User: The target is an archease domain-containing protein from Methanocorpusculaceae: MVFEELEHTADIRMRISAPDLSSLFSESGFALAKILYGAYPLEPSTDSFPIHAEGKDREELIVNFLSELLFLTETEYLIPQKFTLSVGDSVSGTVEGVLFDREKHAGGTGVKGISYSGLSLTRTKTGYELIIIFDI

The starting binder is a nanobody: QVKLEESGGGLVQAGRSLRLSCAASEHTDSSSVMGWFRQAPGKERESVAVINSDGDRTSYADSVKGRFTISRDNAKKTLYLQMNSLKPEDTAVYYCAAIDGGPPYFDSWGQGTQVTVSS

Where do they meet?

Advisor: The site includes a target helix carrying Glu68, Phe71 and Glu74, a patch around Tyr37, Tyr77, Phe100 and Arg102, and the stretch from Gly107 to Lys112. Numbering is sequential along each chain, with no antibody scheme. Structures and effects alike come from comparing computed models of the interface, not from measurement.

User: What happens with Phe106 to Leu in the binder's CDR3?

Advisor: Phe106 rests against the target's Tyr77. The mutant is predicted to bind much more weakly, so the starting design remains the running best. No reliable binding arrangement emerges, perhaps because leucine cannot replace the broad contact between aromatic rings.

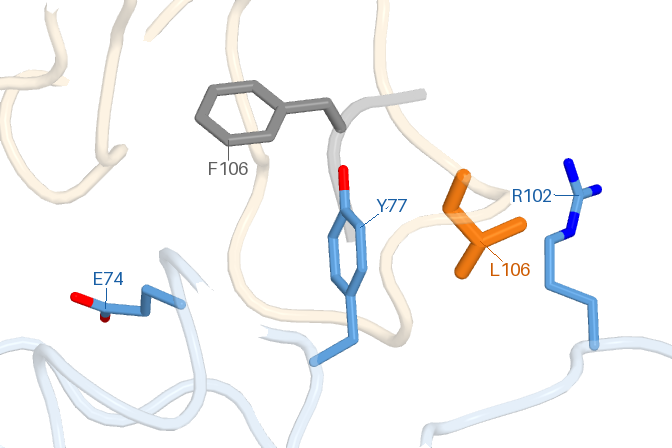
Phe106 to Leu, with the old side chain gray, the new one orange, and target residues Glu74, Tyr77 and Arg102 blue. Throughout, dashed lines are the polar contacts of just the one model drawn; a bond that most other predictions lack is treated as absent in the text.

User: And Arg57 to Asp in CDR2?

Advisor: Arg57 lies against the target's Ser67, Glu68 and Phe71, forming a salt bridge with Glu68. This mutation is predicted to destabilize the complex greatly. The binder's placement becomes uncertain, plausibly because a short, negative side chain now faces a negative glutamate.

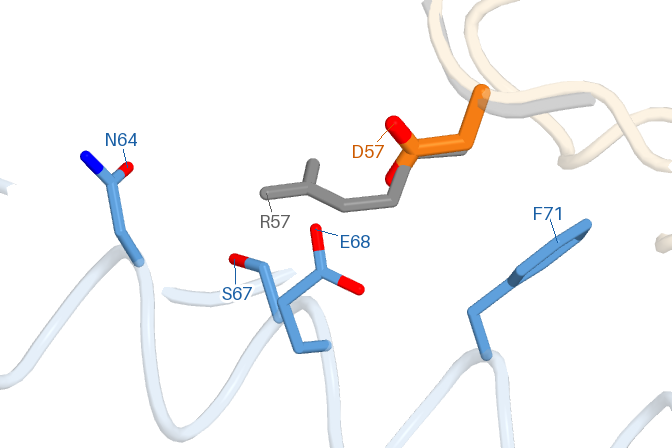
Arg57 to Asp, overlaid on the earlier pose, with target Ser67, Glu68 and Phe71.

User: What about Ser30 to Ala in CDR1?

Advisor: Ser30 only grazes the target's Lys112. Predicted binding is essentially unchanged, and the mutation is not kept. Alanine makes no lasting contact, while the binder's Ser31 picks up Lys112, so the original hydroxyl seems dispensable.

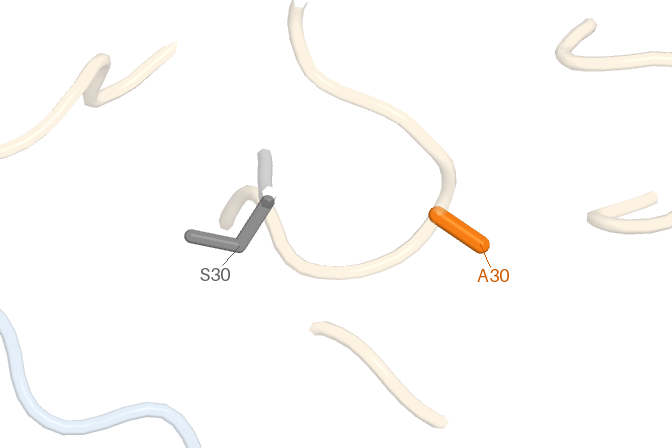
Ser30 to Ala, with the old binder overlaid on the new pose and no target residue close enough to draw.

User: How does Ile99 to Asn fare?

Advisor: This CDR3 isoleucine leans on the target's Glu74. Much weaker binding is predicted, with no dependable pose. Although glutamate ends in a charge, its carbon stem is nonpolar, and may suit isoleucine better than a polar amide.

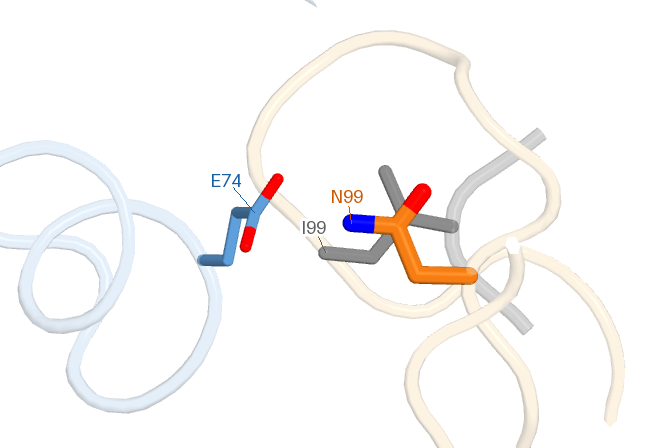
Ile99 to Asn beside target Glu74.

User: What does Pro103 to Asp do?

Advisor: Pro103, in CDR3, touches the target's Tyr37, Phe100 and Gly107. The mutant is predicted to bind more weakly. Aspartate forms a salt bridge with target Arg102, but the proline's contacts disappear, and neighboring Pro104 loses the target's Leu36, Thr73 and Glu74. The charge pair apparently cannot repay the lost packing.

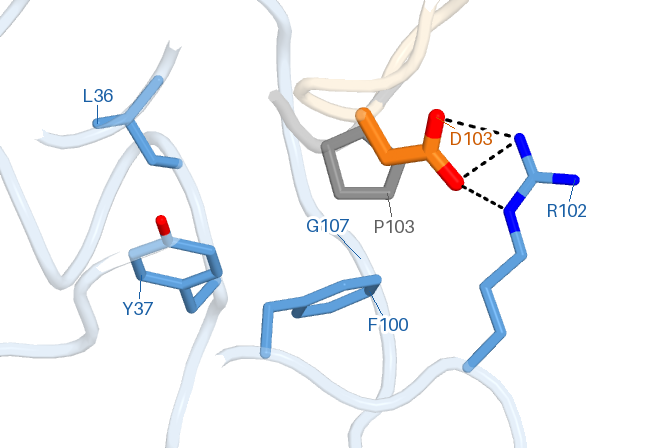
Pro103 to Asp among target Tyr37, Phe100, Arg102 and Gly107.

User: And Arg57 to His?

Advisor: This again replaces the arginine that spans the target helix and pairs with its Glu68. The complex is predicted to be far less stable, and its geometry is unsettled. Histidine is shorter and mostly neutral, so together with aspartate it suggests that reach, positive charge or both matter here.

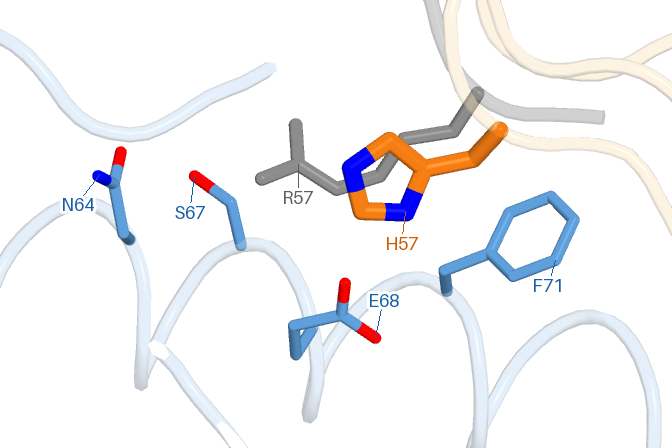
Arg57 to His near target Ser67, Glu68 and Phe71.

User: What about Phe106 to Trp?

Advisor: The phenylalanine's partner is the target's Tyr77. This mutant is predicted to bind more tightly and becomes the running best. Tryptophan keeps that contact, and its larger ring system probably covers the tyrosine better, consistent with the leucine result. Contacts also shift elsewhere: binder Asp29 gains a salt bridge to target Lys112, while binder Ser53 loses its hydrogen bond to that lysine's backbone.

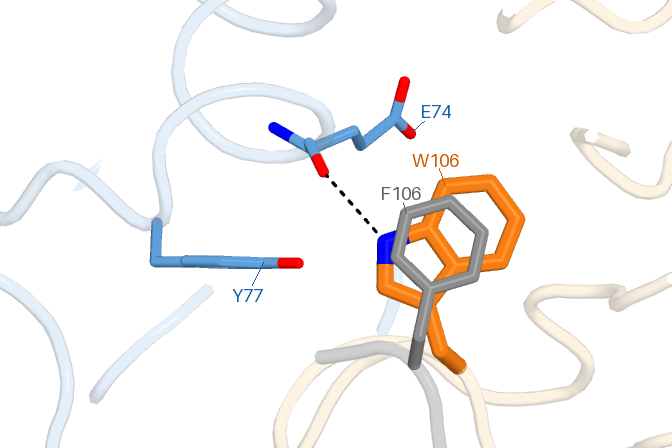
Phe106 to Trp beside target Glu74 and Tyr77.

User: With Trp106 in place, what does Pro103 to Val do?

Advisor: Pro103 now nestles against the target's Leu36, Tyr37 and Phe100. Valine is predicted to destabilize the complex severely, leaving no trustworthy pose. Since both a charged and a nonpolar replacement lose ground, proline's constrained backbone may be shaping the loop.

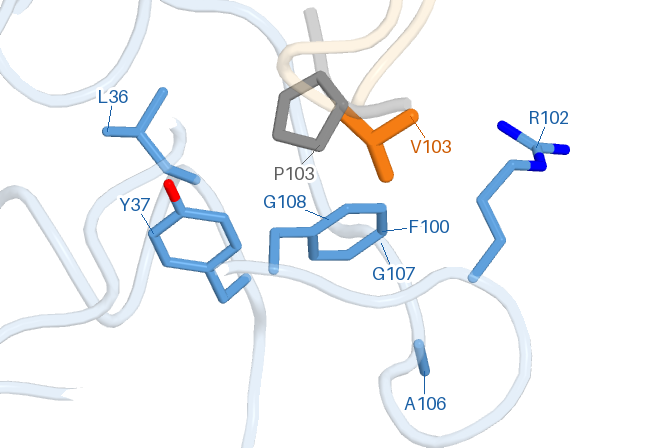
Pro103 to Val among target Leu36, Tyr37 and Phe100.

User: How about Val33 to Lys in CDR1?

Advisor: In the running best, Val33 just brushes the target's Glu74. The lysine mutant is predicted to bind far more weakly. No convincing arrangement appears despite the nearby opposite charge, possibly because there is too little room for a long side chain.

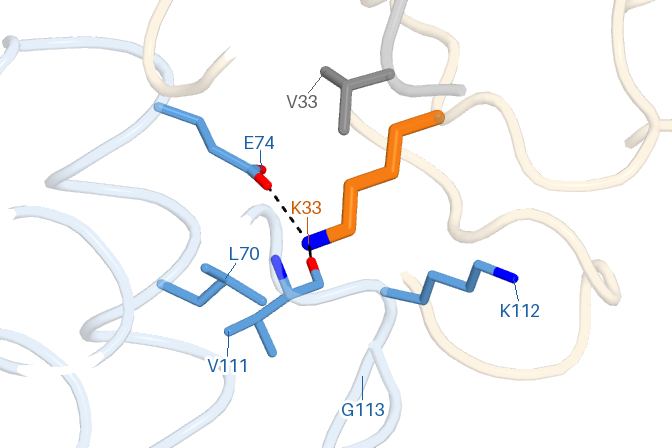
Val33 to Lys near target Leu70, Glu74, Val111 and Lys112.

User: And Val33 to Ala?

Advisor: The starting point is the same light contact with target Glu74. Alanine is predicted to stabilize the complex, and it joins Trp106 in the running best. It sits against Glu74, although the binder loses the salt bridge from Asp29 to target Lys112 and a hydrogen bond from Tyr105 to target Thr73. A smaller residue may let the helix sit closer, which also fits the lysine result.

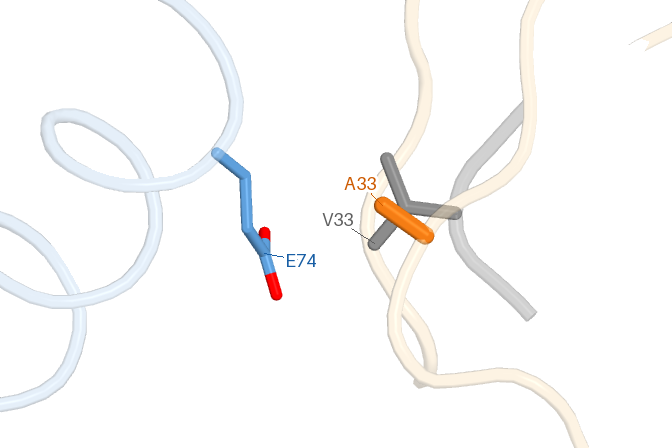
Val33 to Ala beside target Glu74.

User: What happens with Asp107 to Ser?

Advisor: This CDR3 aspartate has no consistent target partner at this stage. The prediction shows no real difference, so aspartate stays. Serine finds no partner either, which probably explains the indifference.

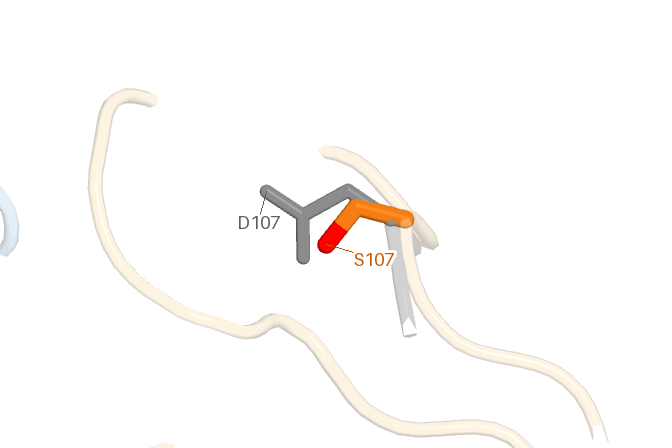
Asp107 to Ser, with no target residue close enough to draw.

User: What about Ser32 to Tyr?

Advisor: Ser32, in CDR1, skims the target's Glu74 and Val111. Tighter binding is predicted, and Tyr32 is carried forward with Ala33 and Trp106. The tyrosine lies along the target's Gly110, Val111 and Lys112, likely filling space that serine leaves empty.

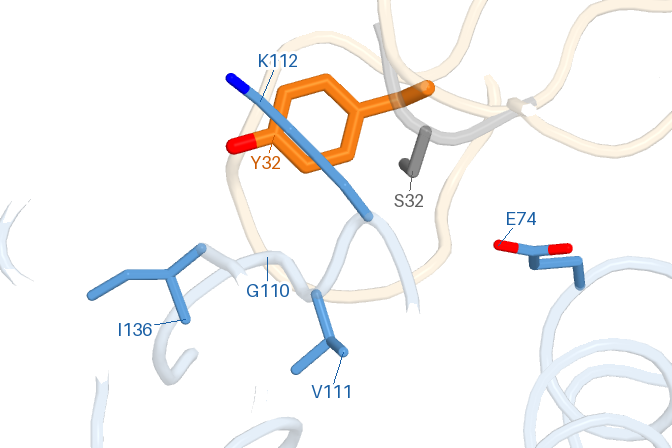
Ser32 to Tyr with target Glu74, Gly110, Val111 and Lys112.

User: How does Ile51 to Tyr fare?

Advisor: Ile51, in CDR2, has only marginal contact with target Phe71. This mutant is predicted to bind much more weakly and cannot be placed with confidence. The position usually points into a nanobody's core, so a bulky ring might distort the base of the loop.

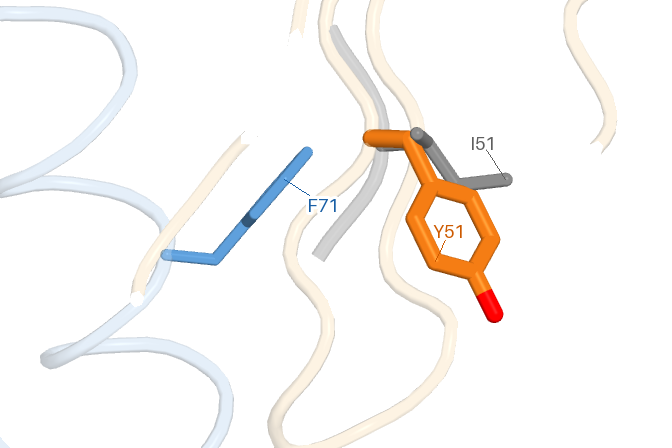
Ile51 to Tyr, overlaid on the earlier pose, near target Phe71.

User: And Tyr32 to Phe?

Advisor: Tyr32 covers the target's Gly110, Val111 and Lys112. Predicted binding stays about level, and tyrosine is retained. Phenylalanine touches the same residues, though binder Ser53 slips off target Lys112. The ring therefore seems to matter more than the hydroxyl.

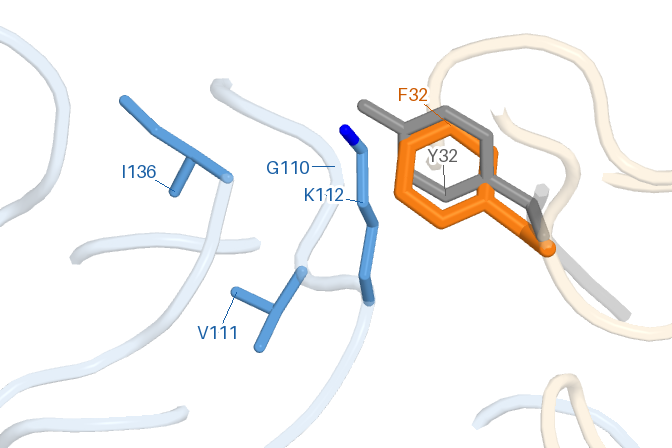
Tyr32 to Phe beside target Gly110, Val111 and Lys112.

User: What does Tyr105 to Asp do?

Advisor: This CDR3 tyrosine presses against the target's Phe100 and Arg102. The complex is predicted to be about as stable as before, so the running best stands. Aspartate still touches Phe100 and forms a salt bridge with Arg102, which may offset losing the ring.

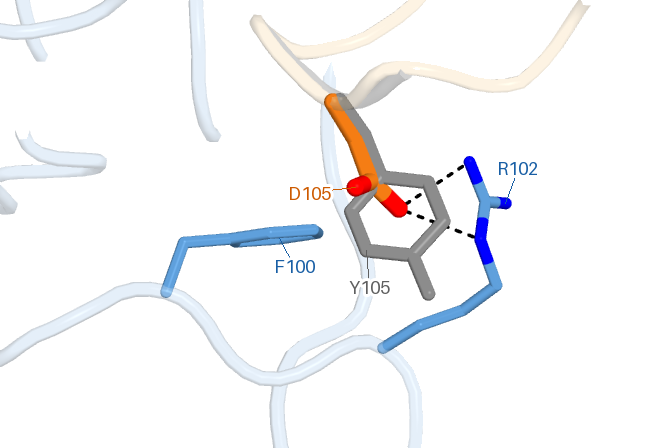
Tyr105 to Asp beside target Phe100 and Arg102.

User: How about Val50 to His?

Advisor: Val50, in CDR2, meets the target's Phe71 and Thr75. Histidine is predicted to destabilize the complex strongly. It keeps both partners, and binder Tyr105 gains contacts, but the binder's Tyr32, Ala33 and Ser53 lose the target's Gly110, Glu74 and Lys112, respectively. The larger, more polar ring may nudge the binder out of alignment.

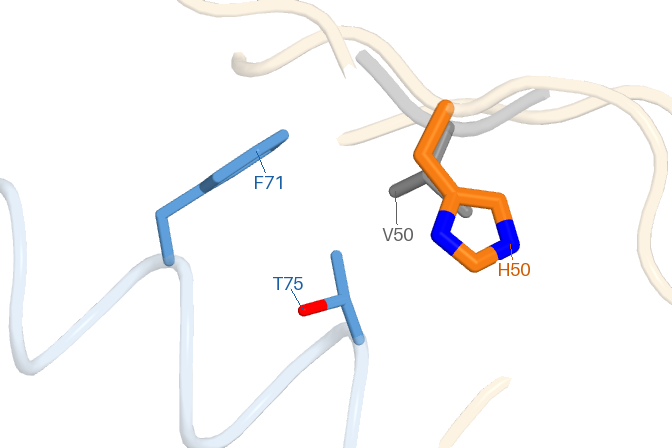
Val50 to His beside target Phe71 and Thr75.

User: And Ile51 to Arg?

Advisor: The isoleucine scarcely reaches target Phe71. Far weaker binding is predicted, without a well-defined pose. Interface contacts do not explain this, but as with tyrosine, disturbed packing inside the binder could.

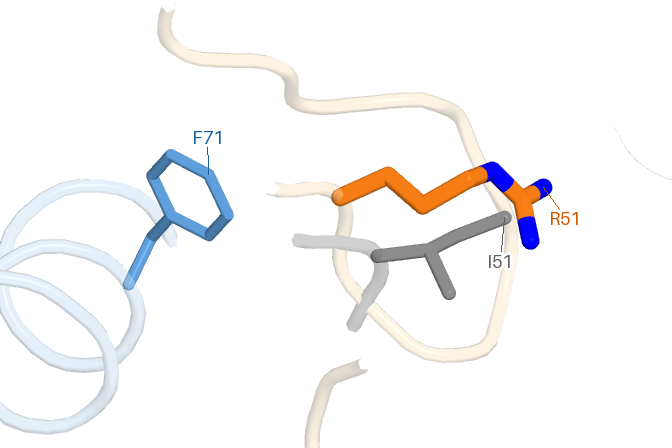
Ile51 to Arg near target Phe71.

User: What happens with Pro104 to Leu?

Advisor: Pro104, in CDR3, fits among the target's Leu36, Tyr37, Thr73 and Glu74. The mutant is predicted to bind much more weakly. Leucine gives up those partners and touches target Phe100 instead, suggesting that the spot needs proline's compact shape or the loop bend it imposes.

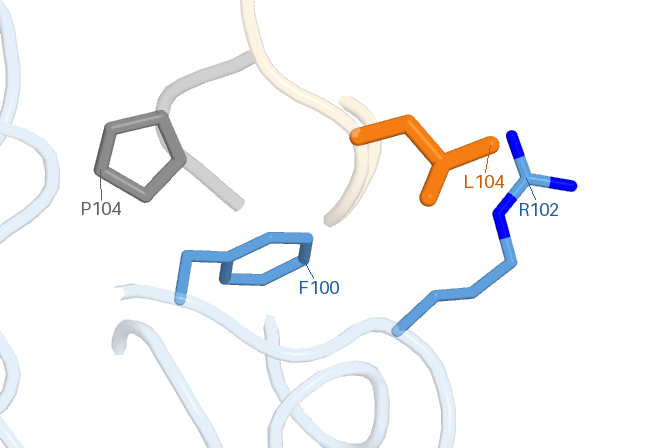
Pro104 to Leu, with the old binder overlaid on the new pose, near target Phe100 and Arg102.

User: Which design is best overall?

Advisor: The one combining Ser32 to Tyr, Val33 to Ala and Phe106 to Trp: QVKLEESGGGLVQAGRSLRLSCAASEHTDSSYAMGWFRQAPGKERESVAVINSDGDRTSYADSVKGRFTISRDNAKKTLYLQMNSLKPEDTAVYYCAAIDGGPPYWDSWGQGTQVTVSS

It is predicted to bind far more tightly than the start, with a confidently modelled interface. In that model, Trp106 also hydrogen bonds to target Tyr77, the binder's Gly101 and Gly102 form backbone hydrogen bonds with target Gly110, and binder Asp107 makes a salt bridge with target Arg102.

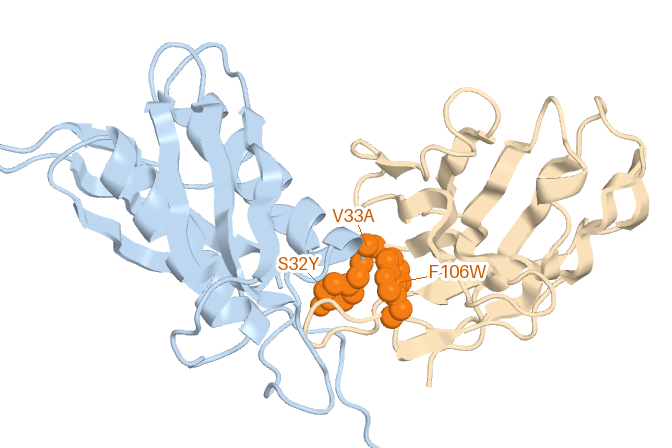
The final complex, with the target pale blue, the binder pale orange, and side chains that differ from the start as orange spheres.

User: So what does this target want from a binder?

Advisor: In CDR3, the predictions favor prolines at 103 and 104 against the patch around target Tyr37, a large aromatic at 106 against target Tyr77, and nonpolar Ile99 beside target Glu74. In CDR2, they favor long, positive Arg57 opposite target Glu68 and compact Val50 against target Phe71 and Thr75. In CDR1, they favor an aromatic ring at 32 along target Gly110 to Lys112, next to a small residue at 33.

The binder's positions 30, 105 and 107 tolerate the replacements tried, although Asp107 is tested before its salt bridge appears. The predictions argue against bulkier residues at 33, 50 and 51, against swapping out Arg57 or either proline, and against losing the ring at 106. They also caution against adding a charge merely because an opposite one lies nearby, since fit appears to count for more at this site.